The target is a DUF2147 domain-containing protein from Sphingomonadaceae, and the sequence shown may be a single domain of it. The binding site lies across its strands and neighboring loops, mixing aromatic, methionine, serine and charged residues.

Target sequence: MMRAIAFLAVTLATPGMAADQFDLVCVSKTQTVRYRVDLAKGEACSDSCDRVWKMGEATTGELRLIDKRPDYRGDLEERSVVSRQSGEWHYDMSMSGSSSSRDGKCDPAPFSGFPAAKF

Starting nanobody (VHH): QVQLVESGGGVVQAGGSLRLSCAASGSLFFFAIMAWYRQAPGNVRRLVAAILPSGTVLNYEDSVRGRFTISRDNAENTVSLQMNSLKPEDTAIYYCNVEELPPFGSDSIQSWGQGTQVTVSS

Predicted starting complex, target first:
């Protein structure tokens, strides 16, 4: 009589762990910003993560973290452009055509997660 | 946080001019809006004028428009208020203000001067 064939489960290959979710610790001479990033959802927040926003484009070479929000003095826009290879970081804040910018470097870190939705 | 030092206040005749100056000691780390406020006796502190890093003026109080000019010197971290055609109604304590807007979601950081008295006599 033939021996029974083992029914060992096929090992599940997890897709490559290119981080779709990660933090970025970005440092310039004058500031440190920690971003939390979800590439699959196109969402980000910073520091305390009081607000999750829809981020800008992500390509192989660049990550664009762009947040525009109303302020009683005019729309406030913040832009971070990060090289995904080198971590070089250009930060810009603008209001009513007036802007300030900074350069620095970001390094990846484990994803801290977004706050749980209340409803 | 920066320390703010005002100067240029004093007593002047109606129709006269004064120039207020305010220097920020230390480094401005973020996008900074510089402003002058004033407080007349028995009243709340009110915005006179505010100026963006580019030199764009956000606002003038209606009663000072055309008589007062706000300006800033970014190399010196100084904001100034040229006050012309002064009236007794301009009598107040004038305060320098710097509001820094930190990155994403952080509360602004406000710094205030001690105030400088301007008295306009008739």
């Amino acid at each position: 009589m033939m021996r029974a064939i083992a029914f060992l489960a096929v090992t599940l290959a997890t897709p490559g762990m290119a981080a779709d979710q990660f933090d970025l610790v970005c440092v310039s001479k004058t500031q440190t910003v920690r971003y939390r990033v979800d590439l699959a959802k196109g969402e980000a927040c910073s520091d305390s993560c009081d607000r999750v926003w829809k981020m800008g484009e992500a390509t192989t070479g660049e990550l664009r973290l762009i947040d525009k929000r109303p302020d009683y003095r005019g729309d406030l826009e913040e832009r971070s452009v990060v090289s995904r290879q080198s971590g070089e970081w250009h930060y810009d804040m603008s209001m009513s055509g007036s802007s300030s910018s900074r350069d620095g470097k970001c390094d990846p870190a484990p994803f801290s997660g977004f706050p749980a939705a209340k409803f | 946080q920066v320390q703010l030092v005002e100067s240029g206040g004093g007593v002047v005749q109606a129709g006269g001019s004064l120039r207020l100056s305010c220097a920020a000691s230390g480094s401005l780390f973020f996008f900074a809006i510089m402003a002058w406020y004033r407080q007349a006796p028995g009243n709340v502190r009110r915005l006179v004028a505010a100026i963006l890093p580019s030199g764009t003026v956000l606002n003038y109080e209606d009663s000072v428009r055309g008589r007062f000019t706000i300006s800033r010197d970014n190399a010196e971290n100084t904001v100034s208020l040229q006050m012309n055609s002064l009236k007794p109604e301009d009598t107040a304590i004038y305060y320098c203000n710097v509001e820094e807007l930190p990155p994403f979601g952080s509360d602004s950081i406000q710094s205030w001067g001690q105030g400088t008295q301007v008295t306009v006599s008739s």

Numbering is sequential along each chain, not an antibody scheme. All structures and changes in binding are computational predictions, unconfirmed by measurement. Each variant is built on and compared with the reference, the best design so far, initially the starting nanobody.

## Variant 1

The substitution is F to T at position 104, in CDR3. The phenylalanine packs against target Y35, W53, D67, E78 and Y91, with backbone hydrogen bonds to S46 and E78.

The change is computed to be unfavorable, and no reliable binding pose emerges. Threonine is probably too small and polar to fill this aromatic-lined pocket.

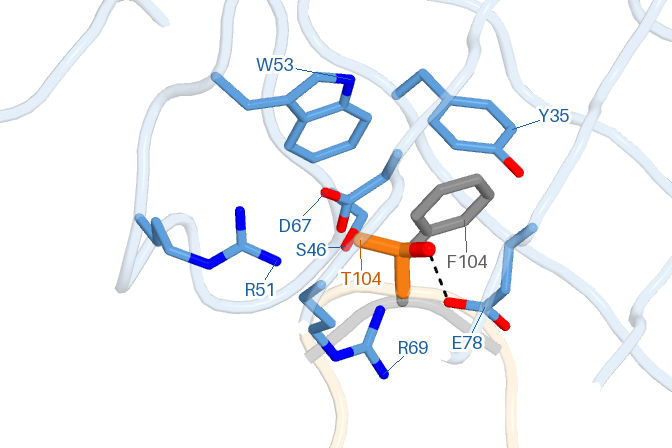
F to T at 104 near target Y35, W53 and E78, with the old side chain gray, the new orange and target residues blue. In every panel, a dashed line is a polar contact in that particular model; the text goes by what most predictions agree on, which may be fewer bonds.

## Variant 2

This variant combines F to T at position 30 (CDR1), S to H at 54 (CDR2) and L to I at 101 (CDR3). Binder F30 grazes target T30, Q31 and R102, S54 hydrogen-bonds to target S98, and L101 packs against target M93.

The set is computed to be unfavorable. With no dependable pose, the cost cannot be assigned to one substitution.

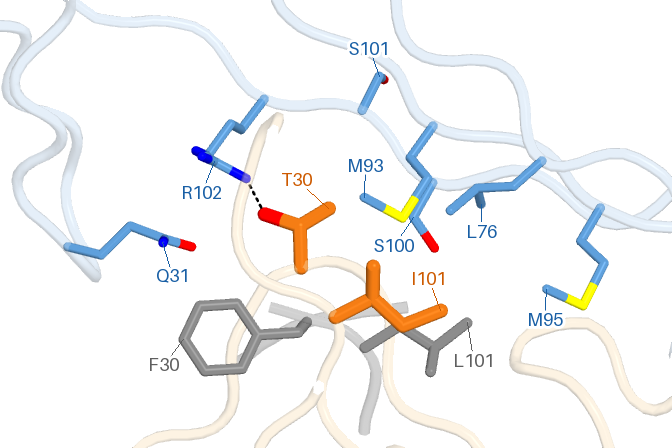
F to T at 30 and L to I at 101, near target Q31, M93 and R102.

## Variant 3

Here the substitutions are F to I at position 29 (CDR1), P to L at 53 (CDR2) and G to A at 105 (CDR3). The old residues only brush the target: F29 at Q31, P53 at S98 and S100, and G105 at S46, R69 and E78.

Together they are computed to be unfavorable, leaving the pose uncertain. Such light contacts explain little, though replacing proline and glycine may alter loop shape.

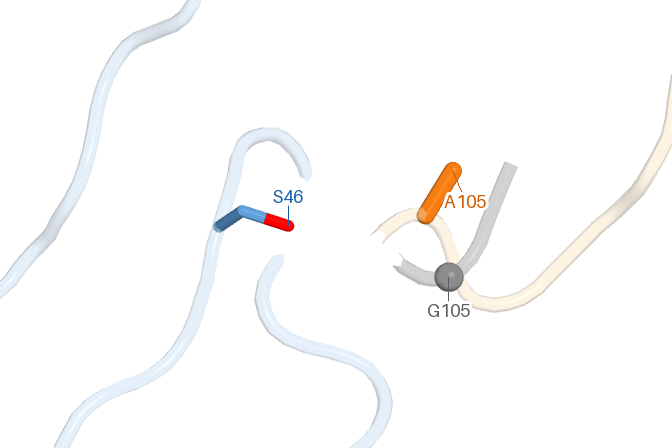
G to A at 105, beside target S46.

## Variant 4

F to W at position 31, in CDR1, accompanies P to F at 53. Binder F31 rests on target M93, M95, S98 and S99, while P53 skims S98 and S100.

This pair is computed to be unfavorable and yields no trustworthy pose. Two enlarged side chains may crowd the same stretch of target.

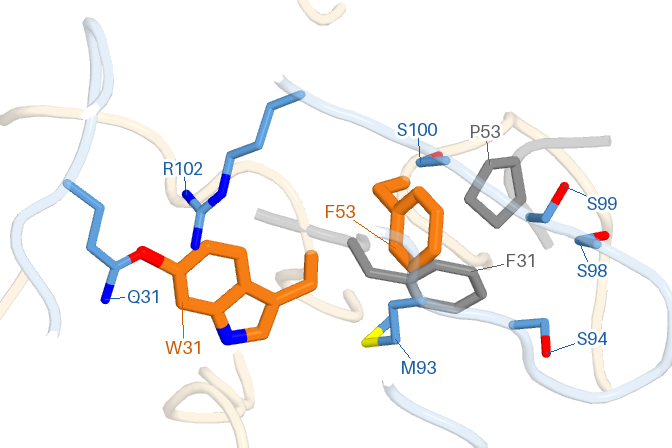
F to W at 31 and P to F at 53, near target M93, S98 and S100.

## Variant 5

Two CDR2 leucines change: L to F at position 52 and L to F at 58. The first packs against target M95 and S98, the second against R73.

The result is computed to be favorable, and this variant becomes the reference. Both rings keep those contacts, with F52 adding target S96 and F58 adding target Y72. Broad aromatic faces probably cover these loops better, though their separate contributions are unknown.

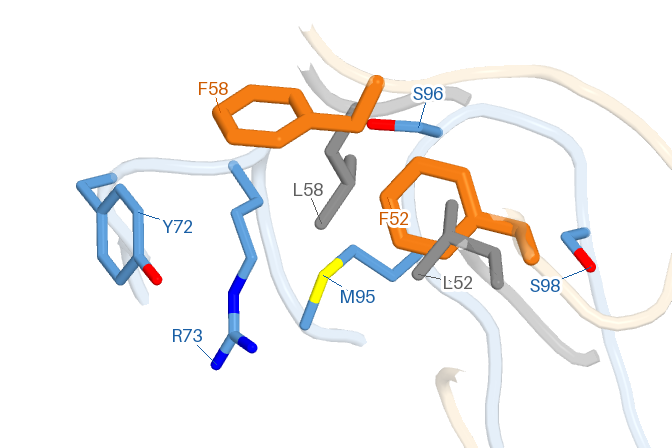
L to F at 52 and 58, with target Y72, R73, M95, S96 and S98.

## Variant 6

The substitutions are P to D at position 53, S to L at 54 and L to P at 101. Binder P53 grazes target S98, S54 packs against it and makes a backbone hydrogen bond, and L101 contacts target M93.

The combination is computed to be strongly unfavorable, with no credible pose. Moving prolines could reshape both loops, and leucine may fit poorly among the target's serines.

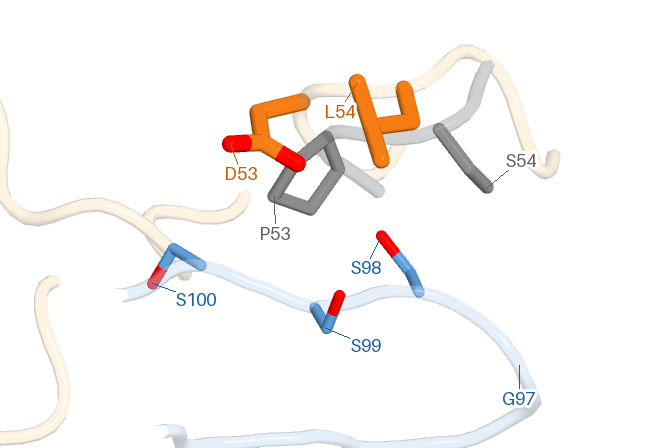
P to D at 53 and S to L at 54, overlaid on the reference pose near target G97 through S100.

## Variant 7

Three rings change: F to Y at position 31, F to Y at 52 and F to W at 104. Binder F31 contacts target M93, S98 and S99; F52 contacts M95, S96 and S98; and F104 occupies the pocket around Y35, W53 and Y91.

These substitutions are computed to be highly unfavorable, and the pose is unresolved. Aromatic character alone seems insufficient, perhaps because extra bulk or a hydroxyl does not fit somewhere.

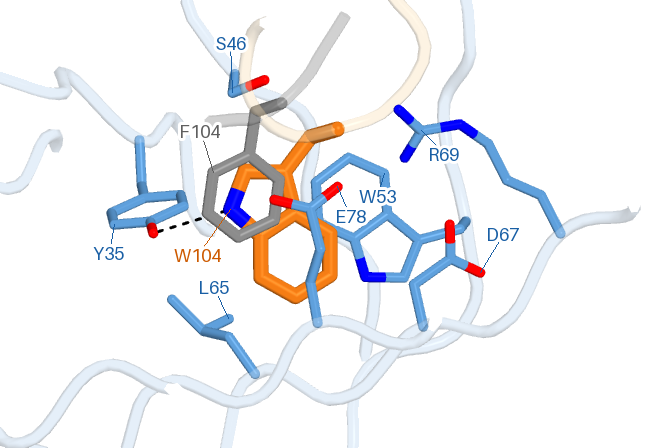
F to W at 104, among target Y35, W53, L65 and E78.

## Variant 8

This variant carries F to Y at position 29, F to L at 52 and F to D at 58. Binder F29 brushes target T30 and R102, F52 covers M95, S96 and S98, and F58 lies against Y72 and R73.

The effect is computed to be very unfavorable. Binder Y29 grazes target Q31, L52 retains only S98, and D58 hardly reaches R73, although F104 gains L65. Lost ring packing is the likely cause, and a negative charge near the arginine does not appear to compensate.

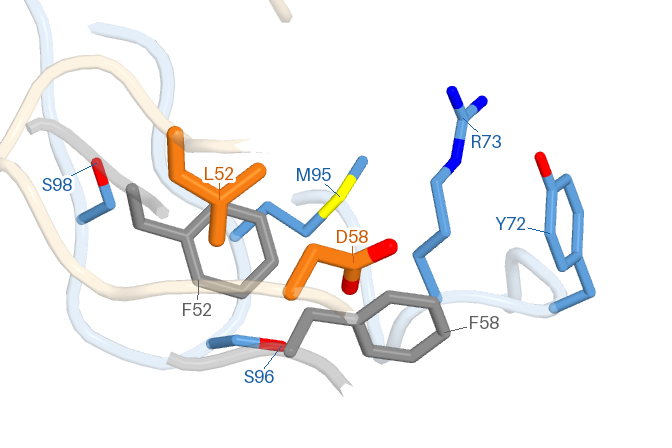
F to L at 52 and F to D at 58, near target Y72, R73, M95 and S98.

## Variant 9

The single substitution is G to R at position 105, where glycine lightly touches target R69.

It is computed to be favorable and is carried into the reference. Binder R105 makes a backbone hydrogen bond to target R69. Because that bond does not use the side chain, arginine may help by settling the loop or complementing nearby acidic residues.

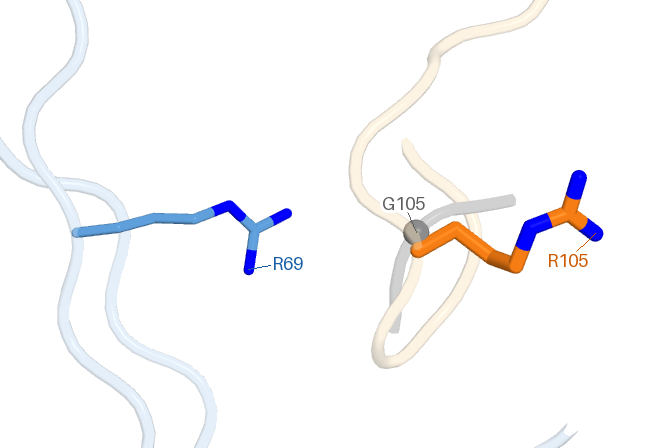
G to R at 105, beside target R69.

## Variant 10

S to H at position 54 is paired with P to T at 103, in CDR3. Binder S54 bonds to target S98 through both backbone and side chain, and P103 packs against target Q31 and Y91.

The pair is computed to be strongly unfavorable. Binder H54 keeps the backbone bond but trades the side-chain bond for one to the target's S99 backbone. Binder T103 makes only glancing contacts, and F104 loses its packing on target S46. A loosened CDR3 tip is plausible, though histidine may also contribute.

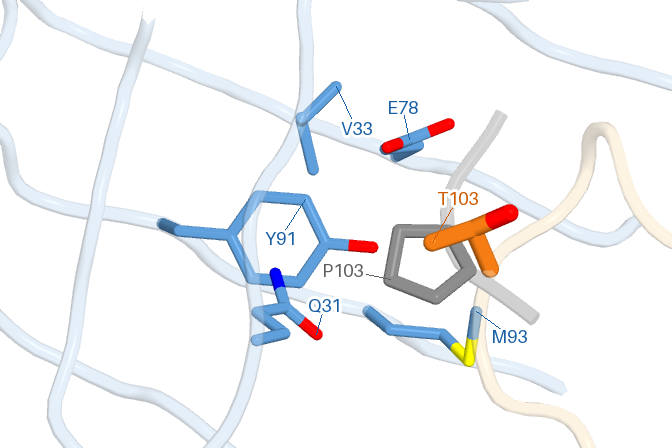
P to T at 103, near target Q31, V33, Y91 and M93.

## Variant 11

The substitutions are F to L at position 30 and F to Y at 104. In this reference, binder F30 packs against target Y91, M93 and S100 through R102, with a backbone bond to S100. Binder F104 contacts target V33, Y35, S46 and Y91.

A large change is computed, in the unfavorable direction, with no reliable pose. Tyrosine's hydroxyl may be hard to bury, but this pair does not isolate it.

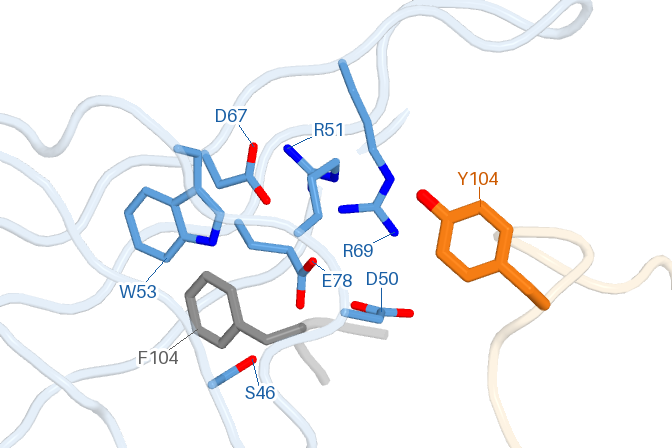
F to Y at 104, overlaid on the reference pose near target S46, W53, D67 and E78.

## Variant 12

This variant joins F to S at position 52, E to L at 99 (CDR3) and P to V at 103. Binder F52 covers target M95, S96 and S98, E99 forms a salt bridge with target R73, and P103 contacts target Q31 and Y91.

The trio is computed to be highly unfavorable, and no convincing pose remains. Removing a ring, a charge partner and a backbone constraint could each be costly.

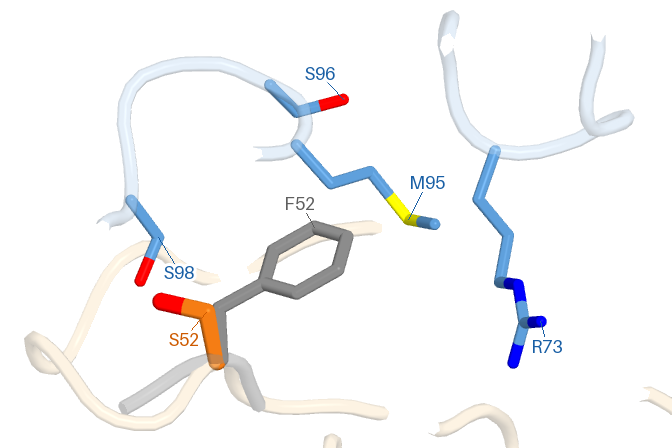
F to S at 52, overlaid on the reference pose near target R73, M95, S96 and S98.

## Variant 13

Within CDR3, F to M at position 104 accompanies S to F at 106. Binder F104 sits against target V33, Y35, S46 and Y91, while S106 skims target D50 and R69.

The outcome is computed to be very unfavorable, without a dependable pose. Flexible methionine may replace a flat ring poorly, and phenylalanine may not suit the charged surroundings of 106.

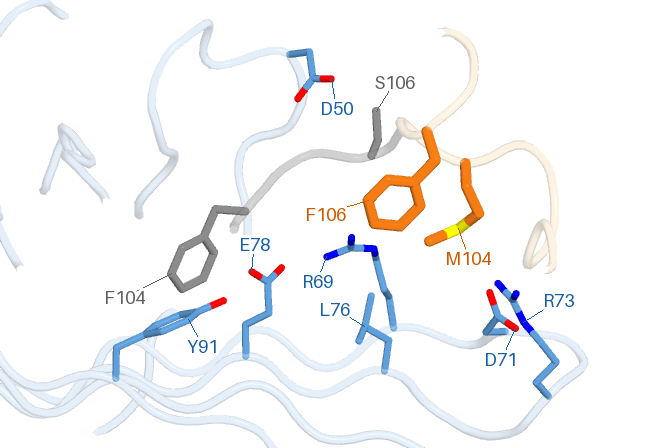
F to M at 104 and S to F at 106, overlaid on the reference pose near target D50, R69, E78 and Y91.

## Variant 14

The substitutions are F to L at position 30, T to K at 56 (CDR2) and D to G at 107 (CDR3). Binder F30 packs against target Y91, M93 and S100 through R102, T56 grazes target S96, and D107 has no persistent contact.

This set is computed to be favorable, so all three enter the reference. Binder L30 keeps most of the packing but loses target M93 and the S100 backbone bond. Binder K56 hydrogen-bonds to the target's S96 backbone, while G107 makes no lasting contact. Elsewhere, L101 gains target L76 and P103 gains V33 and a backbone bond to S46, while F31 loses packing on S99 and F104 on S46.

Lysine's reach and a more flexible CDR3 may both help. Since leucine at 30 is tolerated here, tyrosine at 104 becomes the likelier problem in variant 11.

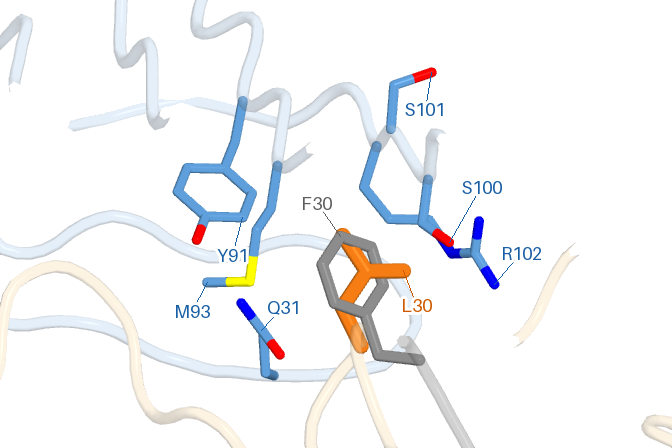
F to L at 30, near target Y91, M93, S100 and R102.

## Variant 15

Here F to D at position 31 comes with F to N at 104 and S to K at 106. Binder F31 packs against target M93 through M95 and S98. Binder F104 is surrounded by target residues including Y35, W53, L65 and Y91, and S106 brushes D50 and R51.

The combination is computed to be unfavorable. The pose shifts, and the new residues merely graze the target: D31 at S100, N104 at R69 and D71, and K106 at D47. Binder L30 also loses packing, while P53, L101 and P102 find new contacts. Replacing both rings with polar groups probably removes the anchors of the earlier pose.

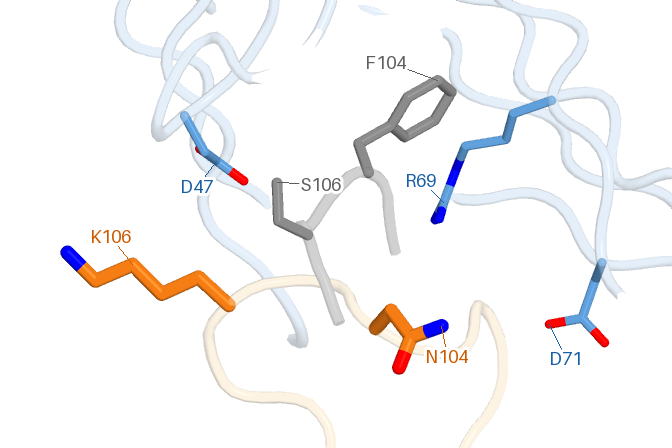
F to N at 104 and S to K at 106 near target D47, R69 and D71, with the old binder overlaid on the new pose.

## Variant 16

The substitution is S to A at position 106, where serine lightly touches target D50 and R51.

This is computed to be strongly unfavorable. Alanine makes no persistent contact, although binder L30, F31 and P103 each gain one. The contacts do not explain so large an effect; the hydroxyl may support the loop's shape or hydration.

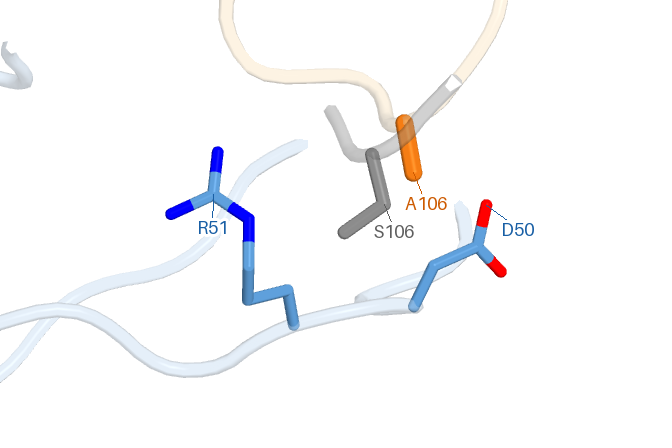
S to A at 106, near target D50 and R51.

## What the target wants

The best design is variant 14, carrying L30, F52, K56, F58, R105 and G107. It is predicted to bind much better than the starting nanobody, with moderate confidence in the modelled interface.

Final sequence: QVQLVESGGGVVQAGGSLRLSCAASGSLFLFAIMAWYRQAPGNVRRLVAAIFPSGKVFNYEDSVRGRFTISRDNAENTVSLQMNSLKPEDTAIYYCNVEELPPFRSGSIQSWGQGTQVTVSS

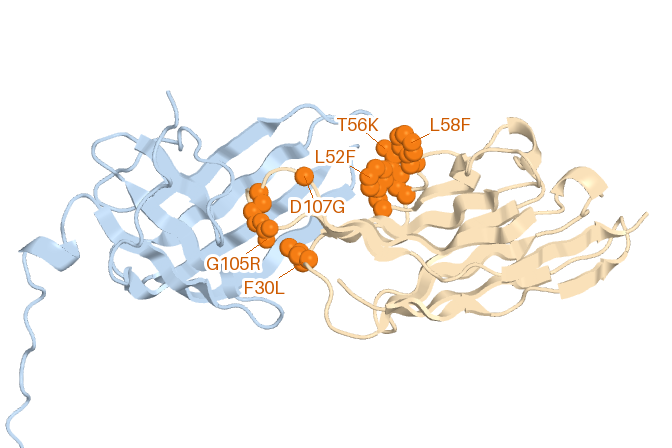
The final complex, with the target pale blue, the binder pale orange and side chains differing from the start as orange spheres.

The predictions favor phenylalanine at binder position 104, in the pocket lined by target Y35, W53, L65 and Y91, with P103 and L101 packing alongside. They also favor phenylalanines at 31 and 52 over the target's M93 to S98 stretch, and at 58 against Y72 and R73. Leucine suffices at 30.

Around this packing, the favored designs place polar partners: binder S54 for target S98, K56 for the S96 backbone, E99 for R73, and R105, which forms a salt bridge with target D50 in the final model. Serine is preferred at 106 despite its faint contacts.

The predictions argue against replacing the rings at 31, 52, 58 and 104 with small or polar residues, enlarging those at 31, 52 and 104, or removing the prolines at 53 and 103. Most of these warnings rest on combined substitutions; only the costs of threonine at 104 and alanine at 106 are isolated.